Interviewer: The target is 2-amino-4-hydroxy-6-hydroxymethyldihydropteridine pyrophosphokinase from Rhodospirillales: MAVGGDIFIGIGANLPAVGYQDAYQTCLAAIQIITQKSHLRLINCSPWYATAPVPAADQPWFVNAVLSVATESTPAALLQELHAVEDLFGRRRQKRNEARVLDLDLLDFQGALSDCKNAAAVHPILPHPRLHERAFVLYPLRDLSPHWQHPRSGRAIAALIADLSSDQLITAYQP

The starting design is a 64-residue minibinder: VEVLTPEEFVEDMLKKLKKKKGKKSKKLIKKIKKVLKKLKRGGNPKNLSKKTRLFLEIRRYLKQ

Modelled complex:
Amino acid sequence: MAVGGDIFIGIGANLPAVGYQDAYQTCLAAIQIITQKSHLRLINCSPWYATAPVPAADQPWFVNAVLSVATESTPAALLQELHAVEDLFGRRRQKRNEARVLDLDLLDFQGALSDCKNAAAVHPILPHPRLHERAFVLYPLRDLSPHWQHPRSGRAIAALIADLSSDQLITAYQP
Amino acid sequence: VEVLTPEEFVEDMLKKLKKKKGKKSKKLIKKIKKVLKKLKRGGNPKNLSKKTRLFLEIRRYLKQ
């Protein structure tokens, strides 16, 4: 059996979903939905961060965190559940380039490696292909797993953080 | 490497600008001091989003 690392999920929003006070409360509601699923258990939630959009845009900053979870589900089944939760919170701004209100990203599934090139919509690419470049992932991931190593490259999270571009603006979030 | 609070983030930029010493530094210092003053009066840190381009301009300038 895989000697288990944890399962890590990125969460973020920069707009309130309909009926919520702000993006942070939207994220908290999403976490509650995740924890009520019978085959999904929340282990931990990192501290929260406020992060500027990349690329720079005239938009509110995101609130971001990383979750660790436990599940008996496969990576594909977990990804489908994350997409279903995202769909519950809908979309804002009626334009073509508008994003979902809530982002849930499967970052790392116990160190598994996959390059799903033939069925990309239903199978996750593991680890998330861009996690190593994103401050809003790496900082909260370090909070949960300070000795985390990238499953493909073997690089320590401290080294990945040191390589981050200086154009990624990030502060601690103060609710 | 620790992530700074909003106030510390703005203070850090101000400190670095003061060390760089130039005419562009003086203009940027004036702008960032206004942001810091607003934060110290209890301003909402979410309003930092209105200054994203200023912060990026400062970061690029400081790299030169």

Where does it sit?

Designer: Across strands and loops around the target's Trp61 and its C-terminal stretch from Ser166 onward. All structures and binding effects here are computed, not measured, and may be mistaken.

Interviewer: Each mutant is built on, and compared with, the incumbent, the best design so far. In binder helix 3, Ser49 touches the target's Pro60 and Trp61. Does S49R affect binding?

Designer: It seems to: predicted binding weakens. Arginine gains a salt bridge and hydrogen bond to target Asp58 but leaves Trp61, possibly a poor trade.

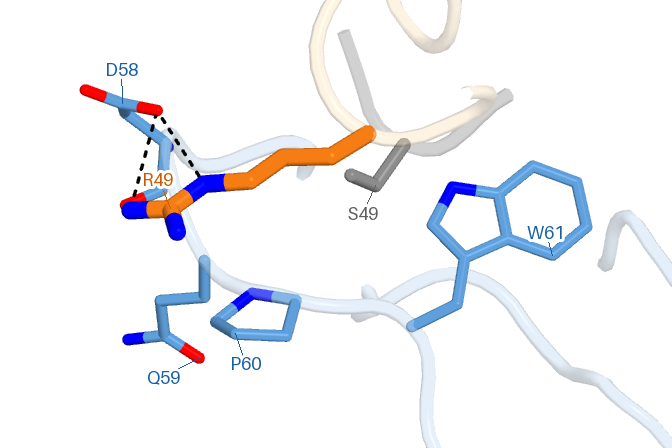
S49R beside target Asp58 and Trp61, with the old side chain gray, the new orange and target residues blue. Dashes in these pictures mark polar contacts in a single prediction; the text follows the consensus of the predictions, so the two can differ.

Interviewer: Further along that helix, Arg59 hydrogen-bonds to the target's Ser166 backbone and touches Leu169. Does R59K help or harm?

Designer: It harms predicted binding greatly. Lysine keeps the Leu169 contact without the hydrogen bond, though that alone may not explain the drop.

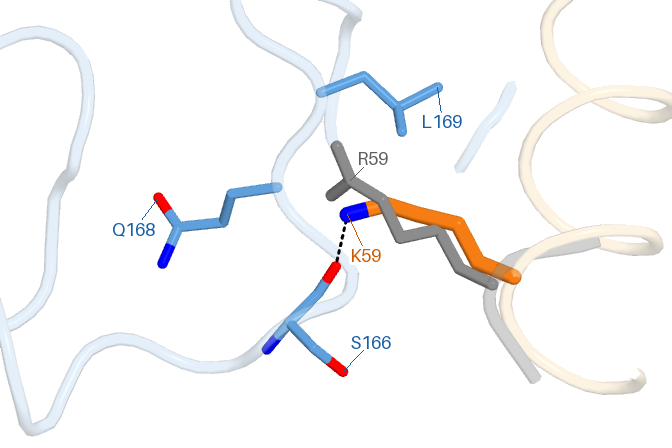
R59K near target Ser166, Gln168 and Leu169.

Interviewer: Binder Pro45 grazes target Gln174, Lys46 pairs with target Asp22, and Phe55 rests against target Trp61 and Leu169. Can P45I, K46Y and F55L together out-bind the incumbent?

Designer: No, they tie in the prediction. Isoleucine reaches target Ala50 and Trp61, leucine keeps phenylalanine's partners, and the salt bridge goes. Gains and losses may cancel.

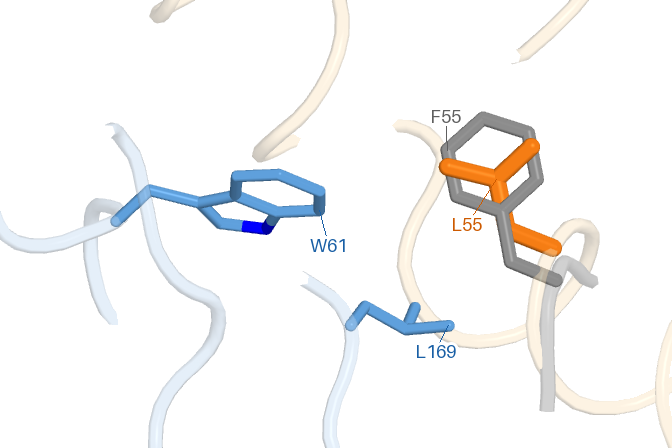
F55L beside target Trp61 and Leu169.

Interviewer: In the binder's opening loop, Glu2 brushes target Arg142 and Leu4 shares a backbone hydrogen bond with target Ala172; Arg60, in helix 3, lacks a steady partner. How do E2K, L4Y and R60M affect the favourability of binding?

Designer: It is predicted to fall sharply. The backbone bond survives, and neither lysine nor methionine holds the target, so the contacts leave this unexplained.

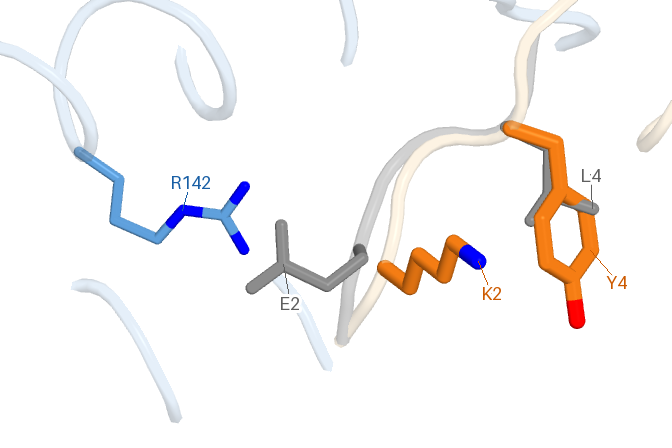
L4Y and E2K with target Arg142.

Interviewer: Asn44, in binder helix 3, makes no lasting contact. Will the target be bound less tightly after N44K?

Designer: No, about equally tightly, as modelled, probably because lysine finds no partner here either.

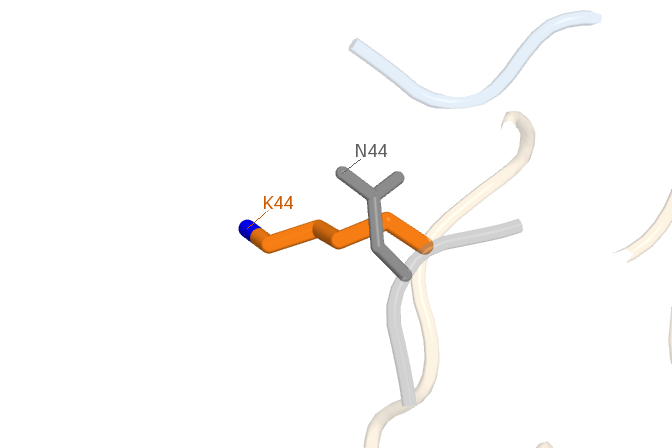
N44K, with no target residue near enough to draw.

Interviewer: Binder Val3 nestles among target Tyr49, Tyr139, Ile170 and Thr171; Pro6, in helix 1, meets target Thr171 and Gln174; Lys46 has its salt bridge. Do V3T, P6N and K46H affect binding?

Designer: Apparently: computed binding weakens. Threonine loses Tyr139 and Ile170, asparagine hydrogen-bonds to Thr171, and histidine drops the bridge. A polar group may suit valine's greasy niche poorly, but no swap is isolated.

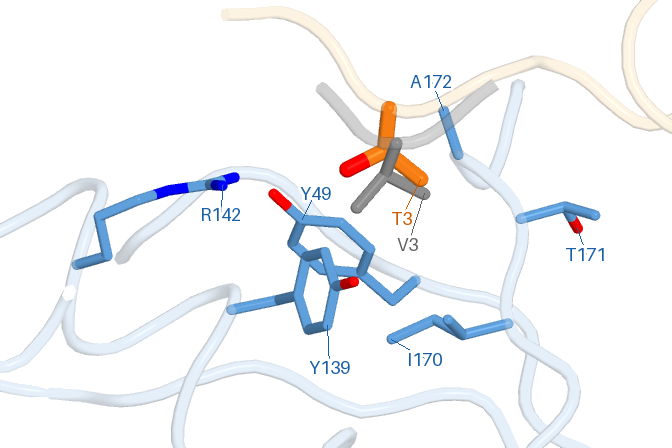
V3T among target Tyr49, Tyr139, Ile170 and Thr171.

Interviewer: Leu56, in binder helix 3, lies against target Asp167 and Leu169. Plainly, does L56W help or harm?

Designer: It harms, severely, in the prediction. Tryptophan reaches target Pro53, Val54 and Pro55 and hydrogen-bonds to Asp167's backbone. Despite those additions, the ring may be too bulky to fit comfortably.

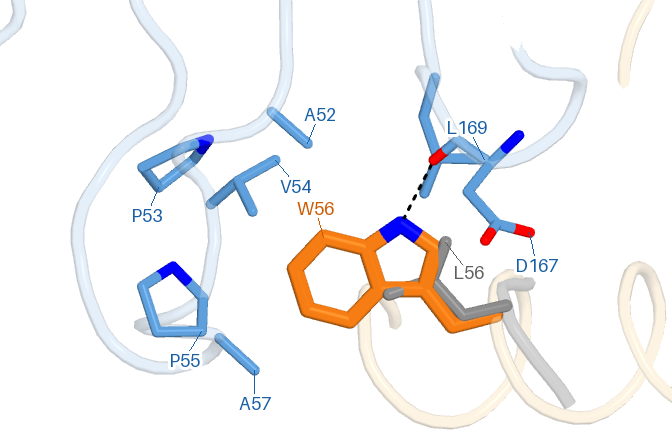
L56W with target Pro53, Val54, Pro55, Asp167 and Leu169.

Interviewer: Binder Pro6, Phe55 and Arg59 all touch the target's C-terminal stretch. Can a mutant with P6T, F55Q and R59T beat the incumbent?

Designer: No, it is predicted to fall far short, and cannot be placed reliably on the target. Changing three contact residues together may remove too much nonpolar surface.

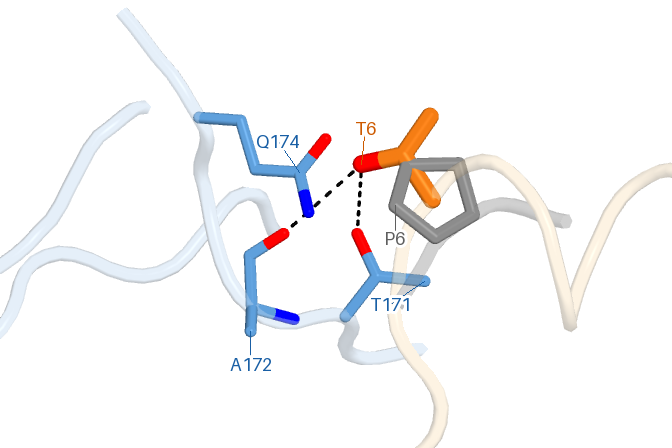
P6T near target Thr171, Ala172 and Gln174.

Interviewer: Thr5, in the binder's opening loop, only skims target Thr171, Ala172 and Gln174. What does T5S do to the favourability of binding?

Designer: It goes up in the prediction, making this the incumbent. Serine skims the same residues, while binder Leu48 loses target Trp61. The contacts don't explain the gain; perhaps a smaller residue fits more easily.

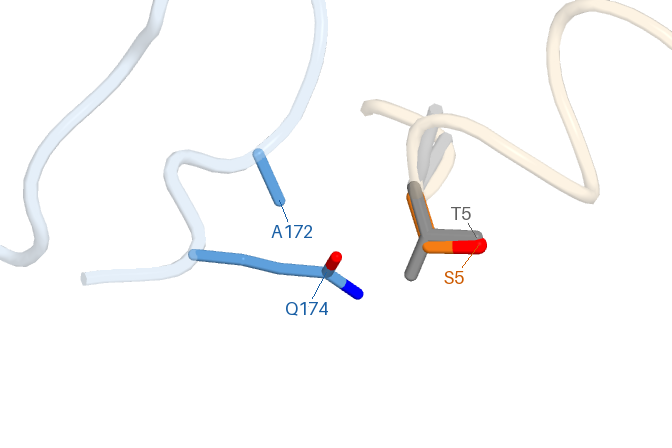
T5S beside target Ala172 and Gln174.

Interviewer: Binder Pro45 lies near target Gln174, Ser49 against target Trp61, and Arg59 against target Leu169. Is binding looser after P45M, S49R and R59K?

Designer: Yes, it is expected to be. Methionine reaches target Ala50, Trp61 and Tyr173, arginine bridges to Asp58, and lysine lacks the Ser166 hydrogen bond. The latter two swaps each hurt alone and may outweigh any benefit from methionine.

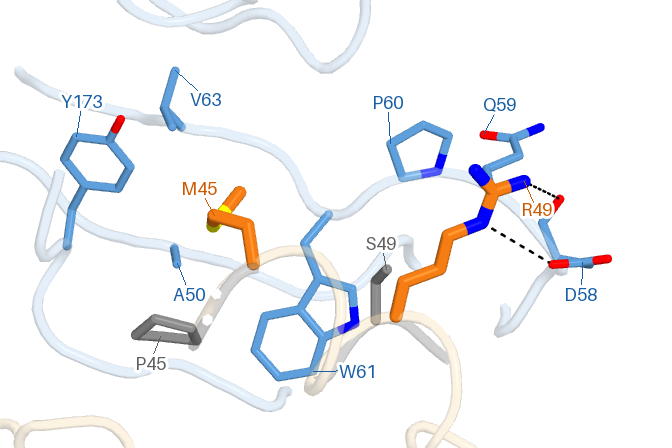
S49R and P45M with target Ala50, Asp58, Trp61 and Tyr173.

Interviewer: With Ser5 in place, does S49R alone, replacing the serine beside target Pro60 and Trp61, affect binding?

Designer: It seems to: modelled binding weakens again. Arginine once more exchanges Trp61 for Asp58, and binder Lys46 loses its salt bridge. The new charge pair probably doesn't repay those losses.

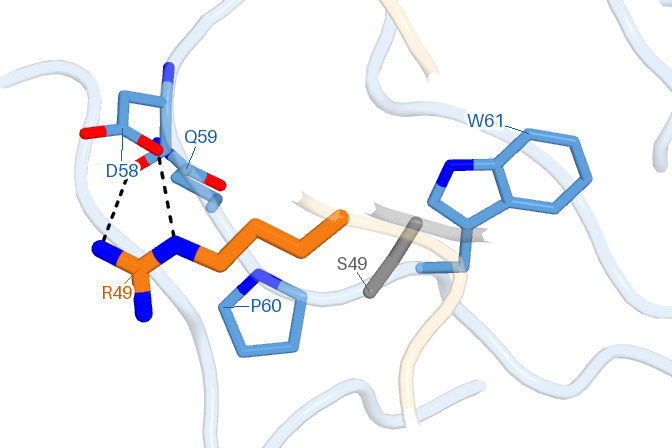
S49R with target Asp58, Gln59, Pro60 and Trp61.

Interviewer: Binder Phe55 spans target Trp61 and Leu169. Does F55L by itself help or harm?

Designer: It harms predicted binding. Leucine keeps both partners, but binder Phe9 loses Leu169 and Lys46 its bridge. The aromatic ring may fill this space better.

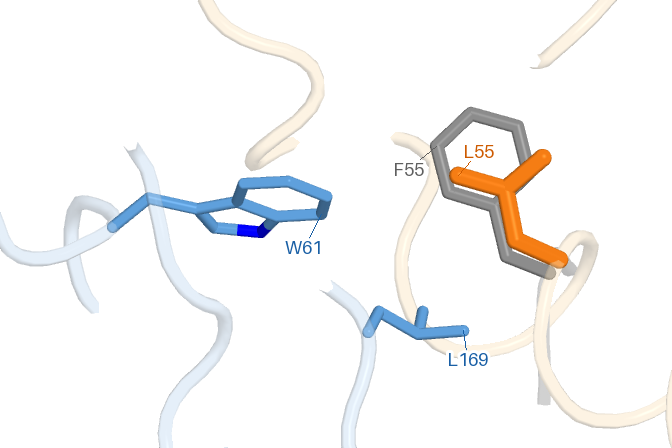
F55L with target Trp61 and Leu169.

Interviewer: Binder Asn44 has no steady partner, Pro45 grazes target Gln174, and Ser49 meets target Pro60 and Trp61. Can N44K, P45M and S49R together out-bind the incumbent?

Designer: Yes, they are predicted to, and all three carry forward with Ser5. Lysine meets target Gln174 and Pro175, bonding backbone to backbone with the latter; methionine covers target Ala50, Trp61 and Tyr173; arginine pairs with target Asp58. Binder Leu48 gains packing and a backbone hydrogen bond with Trp61, though Lys46 loses its bridge. Since N44K alone tied and S49R alone hurt, the swaps may cooperate.

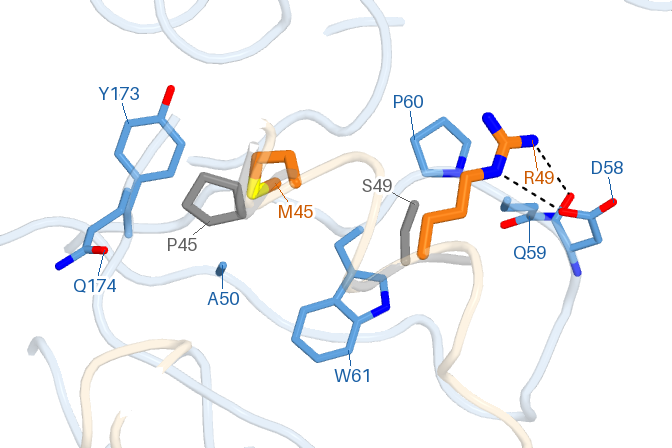
S49R and P45M among target Ala50, Asp58, Trp61, Tyr173 and Gln174.

Interviewer: Binder Glu2 now has no stable contact. How does E2K affect the favourability of binding?

Designer: It is essentially unaffected in the prediction. Lysine doesn't engage the target either, so charge here probably matters little.

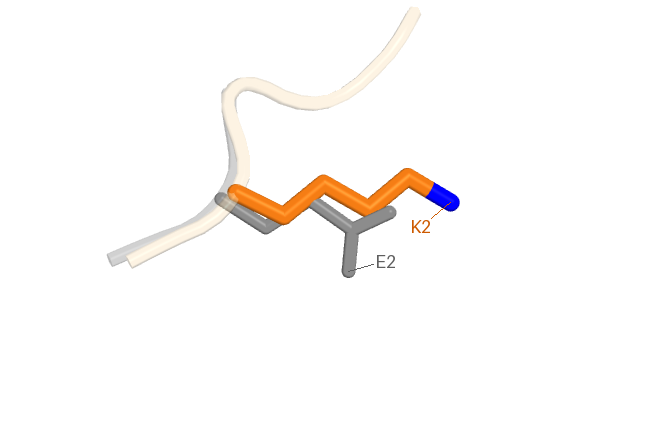
E2K, with no target residue close enough to show.

Interviewer: Binder Ser5 lightly touches target Thr171, Ala172 and Gln174. Will S5Y leave the target less tightly bound?

Designer: Yes, far less tightly by the prediction, with no dependable binding arrangement. Serine beating threonine and tyrosine faring so badly suggest that space is limited.

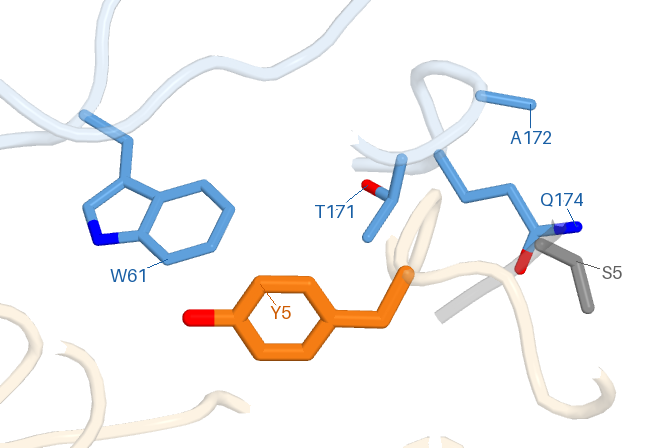
S5Y laid onto the earlier design's pose, near target Trp61, Thr171, Ala172 and Gln174.

Interviewer: Binder Arg59 still bonds to target Ser166 and touches Leu169. Does R59V affect binding?

Designer: It doesn't appear to in the prediction, so arginine stays. Valine simply rests against Ser166. The hydrogen bond thus looks dispensable in this incumbent, and lysine's earlier penalty remains unexplained.

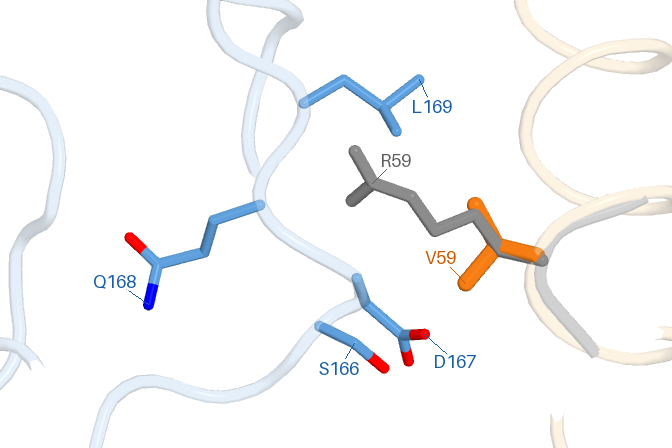
R59V beside target Ser166, Asp167, Gln168 and Leu169.

Interviewer: Leu48, in binder helix 3, holds target Trp61 through packing and a backbone hydrogen bond. Does L48Q help or harm?

Designer: It harms computed binding badly. Glutamine still touches Trp61, but the bond goes, binder Met45 loses target Ala50 and Tyr173, and binder Lys44 loses target Gln174. Leucine probably seats this whole hydrophobic patch.

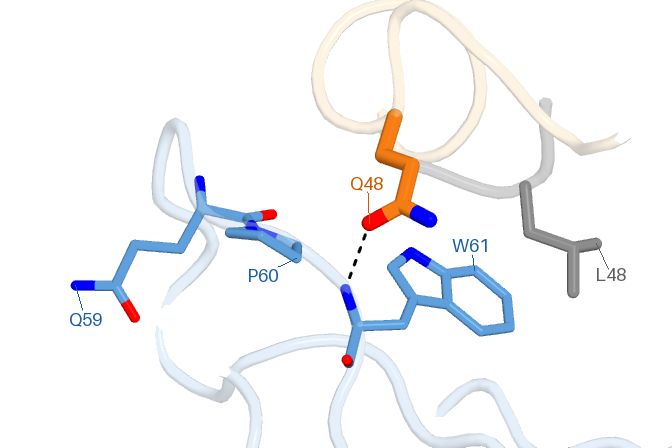
L48Q near target Gln59, Pro60 and Trp61, with the old binder laid onto the new pose.

Interviewer: Binder Arg49 pairs with target Asp58 and lies along Gln59 and Pro60. Can the R49L mutant out-bind the incumbent?

Designer: No, a tie is predicted. Leucine contacts target Trp61 and bonds to it backbone to backbone, while the binder's N-terminal contacts shift. That may offset losing Asp58.

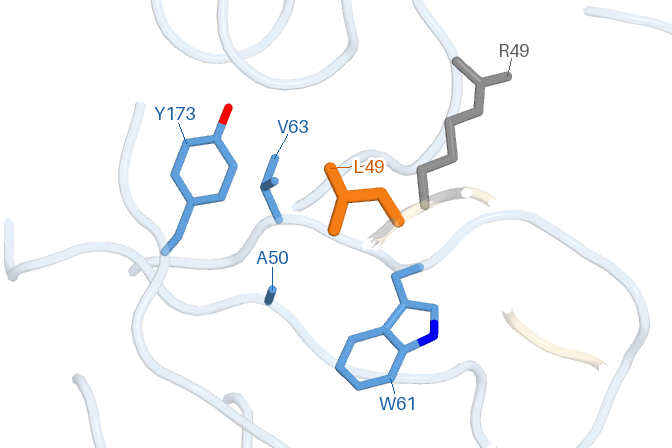
R49L near target Ala50, Trp61, Val63 and Tyr173, with the old binder laid onto the new pose.

Interviewer: Which design comes out best?

Designer: The one carrying T5S, N44K, P45M and S49R, predicted to bind better than the start, with a confidently modelled interface: VEVLSPEEFVEDMLKKLKKKKGKKSKKLIKKIKKVLKKLKRGGKMKNLRKKTRLFLEIRRYLKQ

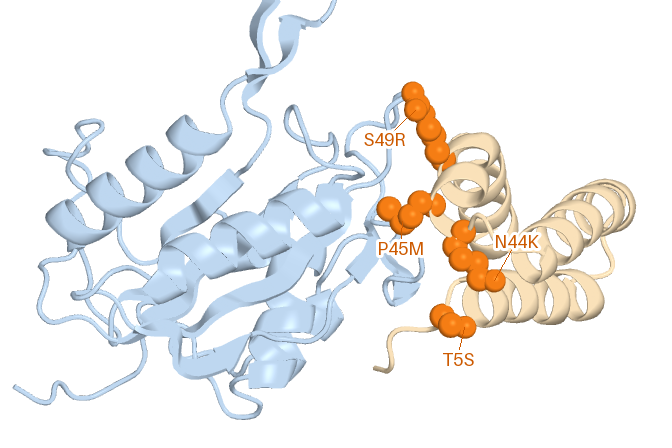
The final complex, target pale blue and binder pale orange, with side chains that differ from the start as orange spheres.

Interviewer: What does this target want from a binder?

Designer: The predictions favor hydrophobic cover for its Trp61 and Leu169: leucine at binder positions 48 and 56, phenylalanine at 55, and Met45 in combination with Lys44 and Arg49. In the binder's opening loop, they favor a small residue at 5, alongside Val3 in its nonpolar niche and Leu4's backbone bond.

Charge looks less important, since the best design tolerates lysine at 2, leucine at 49 or valine at 59. The predictions argue against bulky rings at 5 or 56, glutamine at 48, leucine at 55, lysine at 59, and arginine at 49 without its accompanying swaps.